Student: Which surface of the target does this nanobody cover?

Tutor: It covers a helix, the strand that follows it and a nearby loop on a BlaI/MecI/CopY family transcriptional regulator from Eubacteriales. The structures and binding effects here are model predictions, so experiments might show something different.

Student: Here is the target sequence: MNRRTTEISQCELTVMKCIWDLKAETGEVTCAQVMEKLKEDYGLTYKDTTVYTFLKNLINKGFVSSEKKGITYYTPIRKEEDYRTDLLKQSKKFWFNDSVADFVEAVLKLDTITAEDKKKIKGLIK

And here is the starting nanobody: EVQLVESGGGVVQPGGSLRLSCAASGFIDSIKVNYWYRQAAGIERELIASIILDGIIYYVDSVKGRFTISRDNSENTMYLQMNSLRAEDTGLYYCAAYAELSPYDLDHYWGQGTLVTVSS

Predicted structure:
């Protein structure tokens, strides 16, 4: 049974991306750091109450946990790689009838492939 | 306010099993997420499993396939079944919960922990 009650919005995903990046860069994630990262990386200036709402939703959906150590710190529960893999699987299933070949063909039609990419892709197949 | 009490810890040999329990009381209808954490000596507490209100479950890789989180709503109790235990599973196991009681307080409620020792 494919449950959709934990699907996150684009705004929540942007906040989640900030959390994954901050965890990798500094090891600790606070609301203030998330607000700064949103501004720096995405040009988004939210009030702290709005960021707390996104954090609450991510906690409710099982993406993030928190712990108070003087102030509250946030920790990603789900790995970015795992979430990205799930999105790729969903796209392959929904748009490409679960065909790897059709999915790859669609990607290769994008006008963004460098010579280095071409060489690497050929190596992956054989 | 939510109170959590763990039980079921003990000493077990490698390859053995234990079942931990976390009994909840107080404003339990506000609980949205339940967690299991563990803390080995000298290390920060790590999340190992979570279950959200609608039953979606997450495990860290080190316990996938060996540990199973579950919840009995009629008894207000969460469980952690631990199989194929290893020496590195030794530690103090905490249950935790997020309860939506305040829009600006996102802190977890914590139990006091139950000790699991895996040794030959």
């Amino acid at each position: 049974m494919n449950r959709r009650t934990t699907e996150i919005s684009q705004c929540e995903l942007t906040v989640m991306k900030c959390i994954w990046d901050l965890k990798a860069e500094t090891g600790e994630v606070t609301c203030a750091q998330v607000m700064e990262k949103l501004k720096e990386d995405y040009g988004l200036t939210y009030k702290d109450t709005t960021v707390y709402t996104f954090l609450k939703n991510l906690i409710n959906k099982g993406f993030v946990s928190s712990e108070k150590k003087g102030i509250t710190y946030y920790t990603p529960i789900r790995k970015e790689e795992d979430y990205r893999t799930d999105l790729l699987k969903q796209s392959k299933k929904f748009w490409f009838n679960d065909s790897v070949a059709d999915f790859v063909e669609a990607v290769l039609k994008l006008d963004t492939i460098t010579a280095e990419d071409k060489k690497k892709i050929k190596g992956l197949i054989k | 306010e939510v109170q959590l009490v763990e039980s079921g810890g003990g000493v077990v040999q490698p390859g053995g099993s234990l079942r931990l329990s976390c009994a909840a009381s107080g404003f339990i209808d506000s609980i949205k997420v339940n967690y299991w954490y563990r803390q080995a000596a000298g290390i920060e507490r790590e999340l190992i499993a979570s279950i959200i209100l609608d039953g979606i479950i997450y495990y860290v890789d080190s316990v996938k396939g060996r540990f199973t989180i579950s919840r009995d709503n009629s008894e207000n109790t969460m469980y952690l079944q631990m199989n194929s235990l290893r020496a590195e599973d030794t530690g103090l196991y905490y249950c935790a919960a997020y309860a939506e009681l305040s829009p600006y307080d996102l802190d977890h409620y914590w139990g006091q922990g139950t000790l699991v020792t895996v040794s030959s």

I'm numbering sequentially along each chain, not by an antibody scheme. Is Leu106→Ile bad news for binding?

Tutor: Yes, predicted binding suffers. Leu106, in the binder's CDR3 loop, nestles among the target's Tyr52, Leu55, Lys56, Ile59 and Tyr74, and its backbone hydrogen-bonds to Ser66. With isoleucine, no reliable binding arrangement emerges. Branching nearer the backbone may fit this largely hydrophobic patch poorly. The start remains the working design.

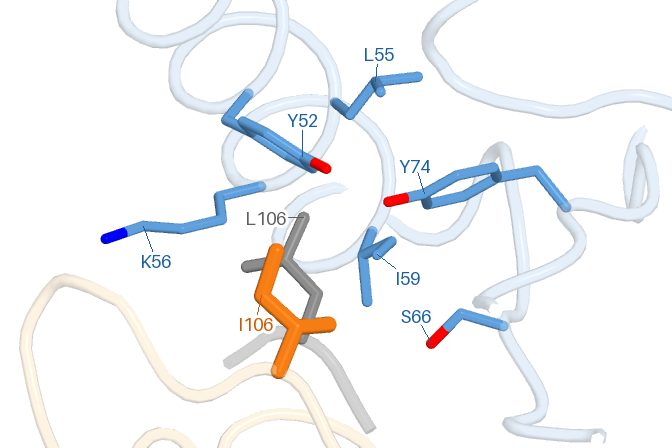
Leu106→Ile, with the old side chain gray, the new one orange, and target residues including Tyr52, Leu55 and Ile59 blue. The close-ups each come from a single predicted structure, whose polar contacts are dashed; the discussion ignores those that don't recur across predictions.

Student: Does binding get worse or better with Tyr58→Arg?

Tutor: Worse, most likely. This CDR2 tyrosine lies against the target's Ile77 and Arg78 and hydrogen-bonds to the backbone of Ile77. The arginine design has no dependable placement, perhaps because it trades a flat ring for a positive charge beside Arg78.

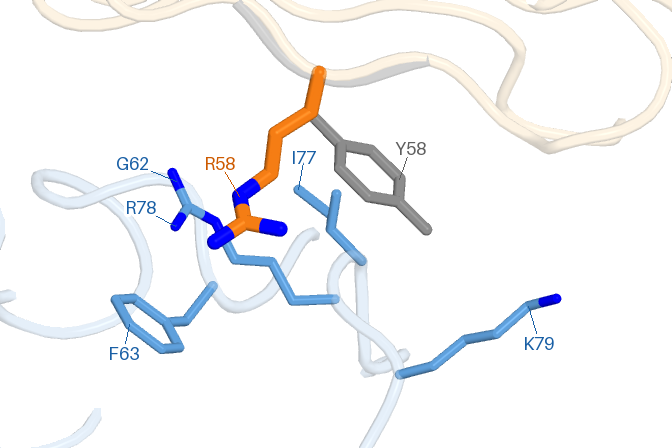
Tyr58→Arg overlaid on the earlier pose, near target Ile77, Arg78 and Lys79.

Student: Does Ile52→Thr do anything to binding at all?

Tutor: Yes, it strengthens predicted binding, and this becomes the working design. In CDR2, isoleucine rests on the target's Lys61, whereas threonine only grazes Asn60, Lys61 and Gly62. A smaller, polar group may suit this polar spot. Elsewhere, binder Glu100 gains a hydrogen bond to target Asn60, while binder Tyr37 and Tyr58 lose theirs. Binder Asp61 also no longer sits close to the like-charged target Asp82.

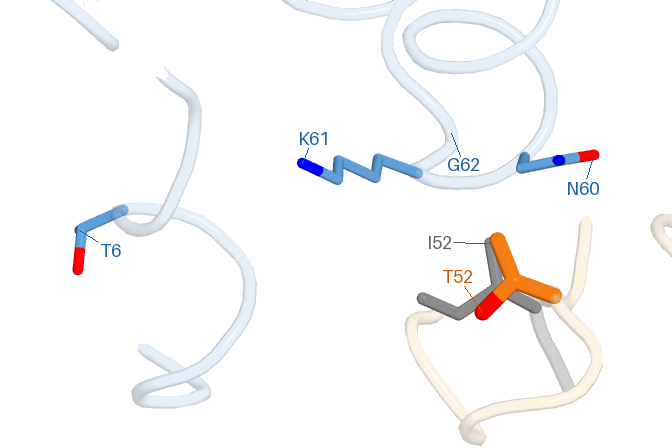
Ile52→Thr beside target Asn60, Lys61 and Gly62.

Student: Tell me whether Tyr35→Leu binds better or worse than the working design.

Tutor: Far worse, by prediction. Tyr35 in CDR1 leans on Ser65 of the target's strand, and with leucine the complex becomes uncertain. Leucine probably cannot reproduce the ring's broad surface.

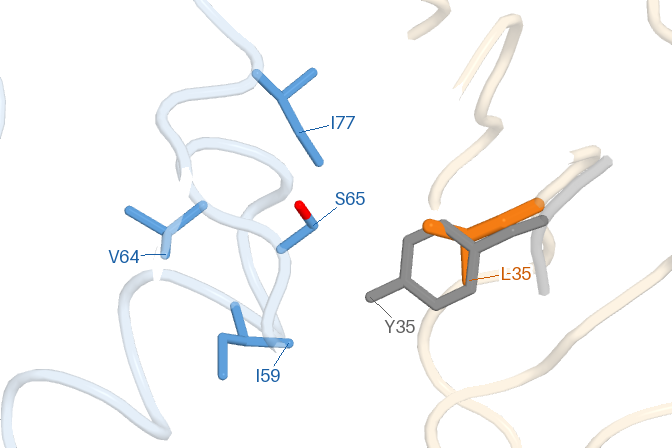
Tyr35→Leu near target Val64 and Ser65.

Student: Is Leu106→Met likely to make the binder stickier?

Tutor: No, likely much less sticky. Leucine's seat among the target's Leu55, Ile59 and Tyr74 gives way to no trustworthy arrangement. Methionine is also hydrophobic, but longer and more flexible, which suggests that shape matters here.

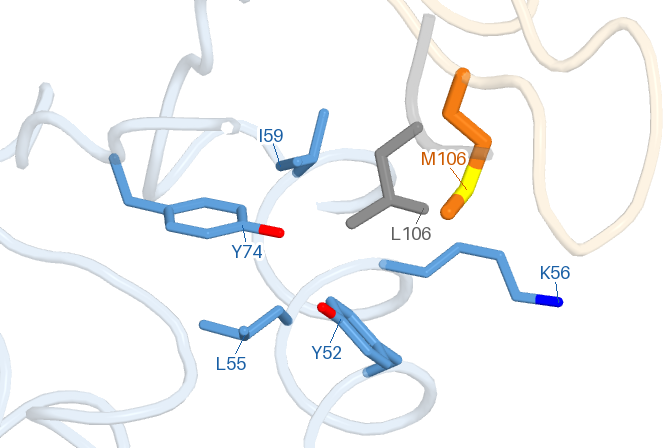
Leu106→Met among target Tyr52, Leu55, Ile59 and Tyr74.

Student: Does Glu100→Asp improve binding, or is it a liability?

Tutor: It improves modelled binding and joins the working design. In CDR3, glutamate lies along the target's Lys56, forms a salt bridge with it and hydrogen-bonds to Asn60. The shorter aspartate keeps only the salt bridge, while binder Tyr98 now presses against Lys56. That new packing may outweigh the losses.

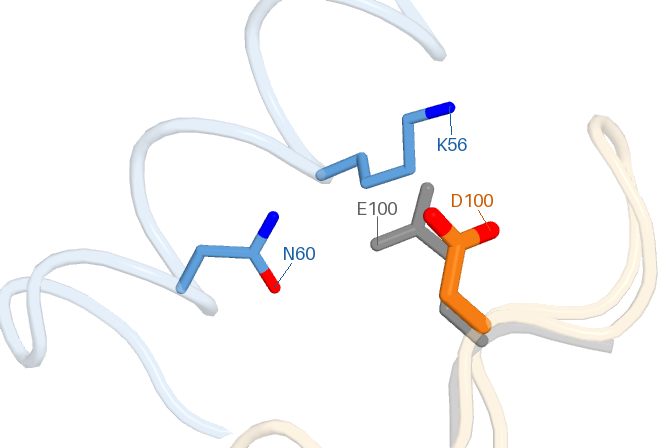
Glu100→Asp beside target Lys56 and Asn60.

Student: Frankly, is Leu106→Asp bad news?

Tutor: Yes, binding is expected to suffer. Aspartate gives up leucine's hydrophobic contacts and merely brushes the target's Ser66 and Thr72. Binder Ser102 gains a backbone hydrogen bond to target Lys56, but binder Tyr98 leaves that lysine, and binder Asp107 loses a hydrogen bond to the backbone of target Lys68. A charge seems a poor match for this oily patch.

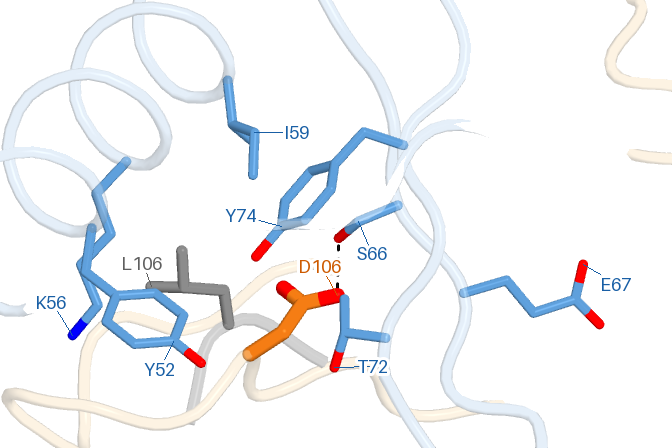
Leu106→Asp with target Ile59, Ser66, Thr72 and Tyr74.

Student: Does binding get worse or better with Asp100→Glu + His108→Thr?

Tutor: Better, most likely, and both enter the working design. Glu100 replaces aspartate's salt bridge with packing against the target's Lys56 and a hydrogen bond to Asn60. Thr108, also in CDR3, keeps histidine's hydrogen bond to the backbone of target Ser66 without the packing. Binder Glu44 loses a salt bridge to target Lys69, and binder Tyr98 and Leu106 come away from target Lys56 and Tyr52, respectively.

These contacts don't readily explain the gain. However, only Thr108 separates this design from the lower-ranked one that introduced Thr52, so threonine appears helpful alongside Glu100.

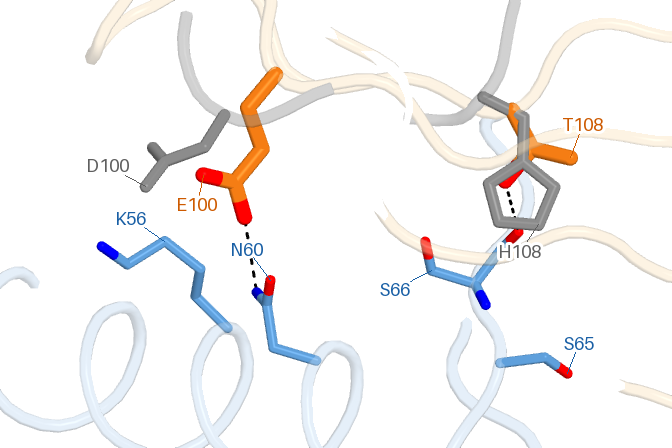
Asp100→Glu + His108→Thr with target Lys56, Asn60, Ser65 and Ser66.

Student: Does Tyr98→Thr do anything to binding?

Tutor: Yes, it greatly weakens predicted binding. The CDR3 tyrosine covers the target's Ile59, which threonine scarcely reaches. Binder Glu100 swaps its hydrogen bond to target Asn60 for a salt bridge with Lys56, and binder Ile56 and Tyr104 pick up target Lys61 and Thr49, respectively. Apparently none of that replaces a large ring against a hydrophobic side chain.

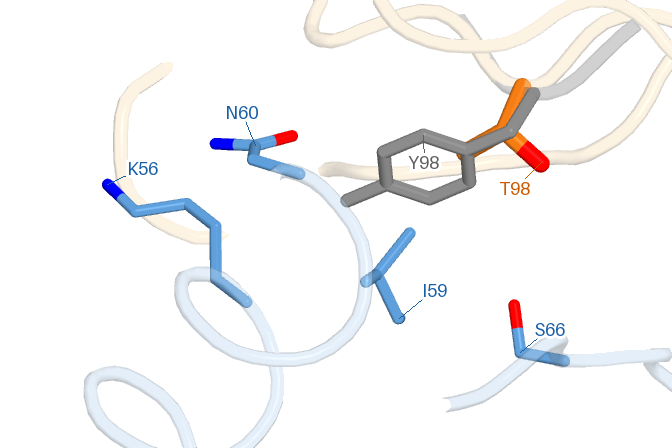
Tyr98→Thr near target Lys56, Ile59 and Asn60.

Student: Tell me whether Tyr35→Gly leaves binding better or worse than in the working design.

Tutor: Far worse, as computed. Glycine removes the whole side chain that meets the target's Ser65, and the binder finds no convincing position. Lost packing and a looser backbone could both contribute.

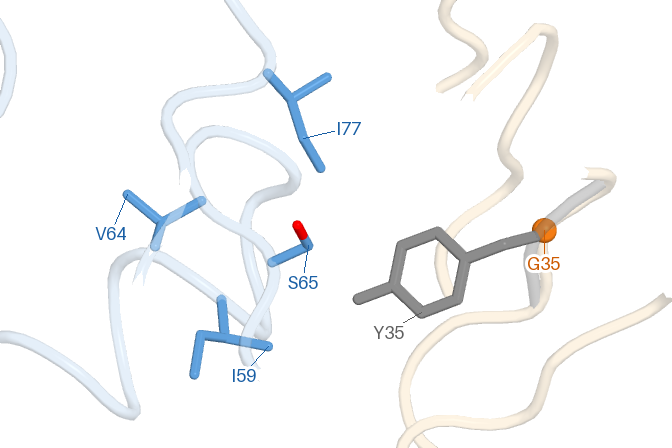
Tyr35→Gly overlaid on the earlier pose, near target Val64 and Ser65.

Student: Is Thr52→His likely to make the binder stickier?

Tutor: No, likely far less sticky. Threonine just skims the target's Asn60, Lys61 and Gly62, and histidine leaves the docking unresolved. Its ring may be too bulky for the end of this helix.

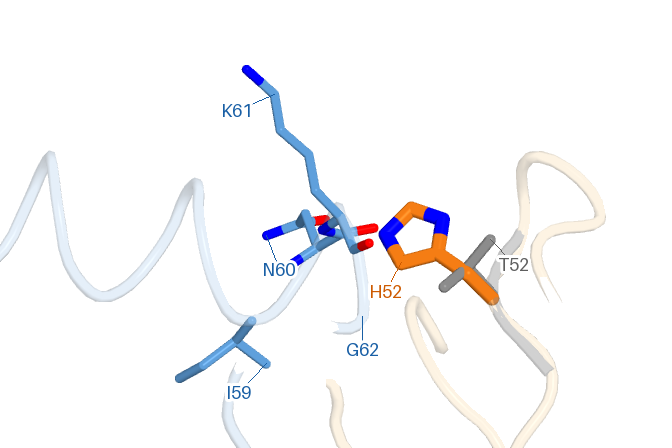
Thr52→His overlaid on the earlier pose, beside target Asn60, Lys61 and Gly62.

Student: Does Tyr35→His + Glu100→Leu improve binding, or is it a liability?

Tutor: It's a large predicted liability, with no reliable complex. Histidine offers the target's Ser65 a smaller, more polar ring, and leucine's side chain cannot make glutamate's hydrogen bond to target Asn60 or complement Lys56's charge. Either change, or both, could be responsible.

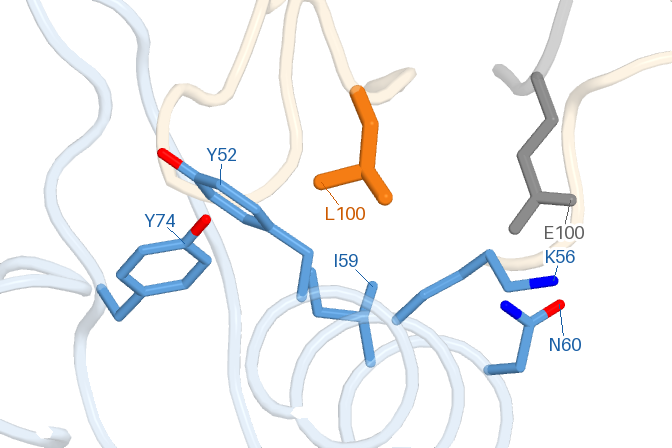
Glu100→Leu overlaid on the earlier pose, near target Lys56, Ile59 and Asn60.

Student: Is Ser50→Phe bad news for binding?

Tutor: Yes, modelled binding suffers. Serine in CDR2 hardly meets the target's Ile77, while phenylalanine sits against both Gly62 and Ile77, and binder Asp107 gains packing with target Lys68. The added contacts don't explain the decline.

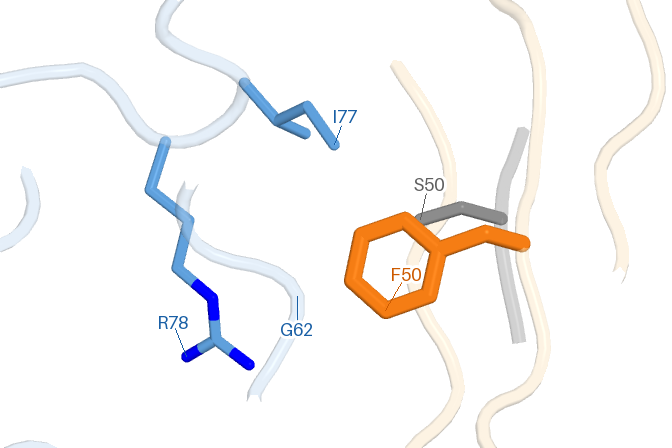
Ser50→Phe beside target Gly62, Ile77 and Arg78.

Student: Does binding get worse or better with Asp107→Lys?

Tutor: Most likely neither, so the working design keeps aspartate. This CDR3 residue only brushes the target's Lys68, and lysine makes no lasting contact. That may be why reversing the charge is tolerated, although the binder also sits differently, which clouds the comparison.

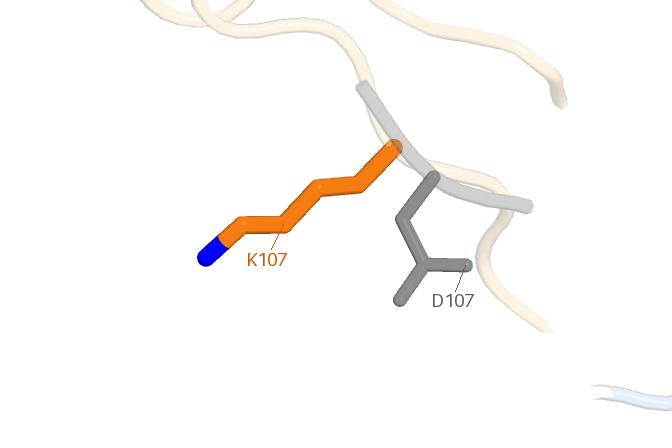
Asp107→Lys with the old binder overlaid on the new pose and no target residue near enough to draw.

Student: Does Ser50→Asp + Thr52→Asp do anything to binding?

Tutor: Yes, it sharply weakens predicted binding. The original small, neutral residues lie lightly against the target's Ile77 and its Asn60 to Gly62 stretch, and the new design cannot be placed with confidence. Neighbouring negative charges may repel each other or be costly to bury, but neither change can be blamed alone.

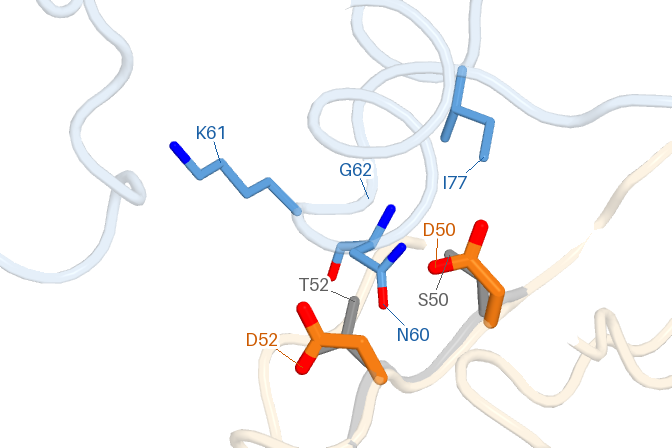
Ser50→Asp + Thr52→Asp overlaid on the earlier pose, near target Asn60, Lys61, Gly62 and Ile77.

Student: Which design ranks highest overall?

Tutor: The one carrying Ile52→Thr + His108→Thr, with position 100 back at glutamate. Its predicted binding is far better than the start's, and its interface is modelled with moderate confidence.

Its sequence is: EVQLVESGGGVVQPGGSLRLSCAASGFIDSIKVNYWYRQAAGIERELIASITLDGIIYYVDSVKGRFTISRDNSENTMYLQMNSLRAEDTGLYYCAAYAELSPYDLDTYWGQGTLVTVSS

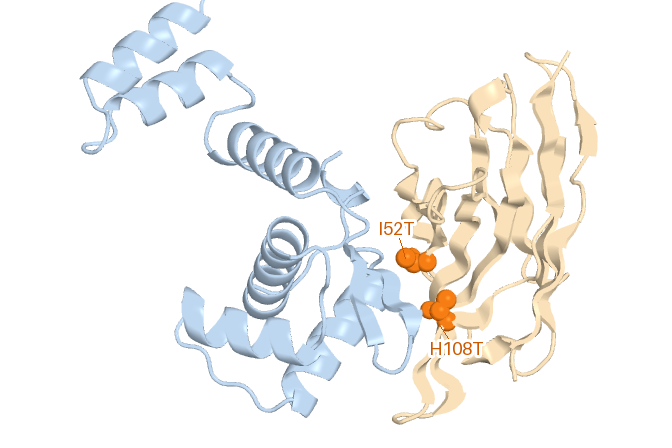
The whole final complex, with the target pale blue, the binder pale orange, and the side chains from Ile52→Thr + His108→Thr as orange spheres.

Student: So what does this target want from a binder?

Tutor: The predictions favor tyrosine rings at binder positions 35, 58 and 98, against the target's Ser65, Ile77 and Ile59, respectively. They favor leucine at 106 over isoleucine, methionine or aspartate, although it is not among the final design's clear contacts. They also favor an acidic residue at 100 near target Lys56, and threonine at 108 bonding to the backbone of target Ser66. In the binder's framework, Arg45 and Asp61 form modelled salt bridges with target Glu67 and Lys79, though no design varies them.

At binder positions 50 and 52, the predictions prefer small, neutral, polar side chains. They argue against adding bulk or paired negative charges there, shrinking Tyr35 or Tyr98, or putting arginine at 58.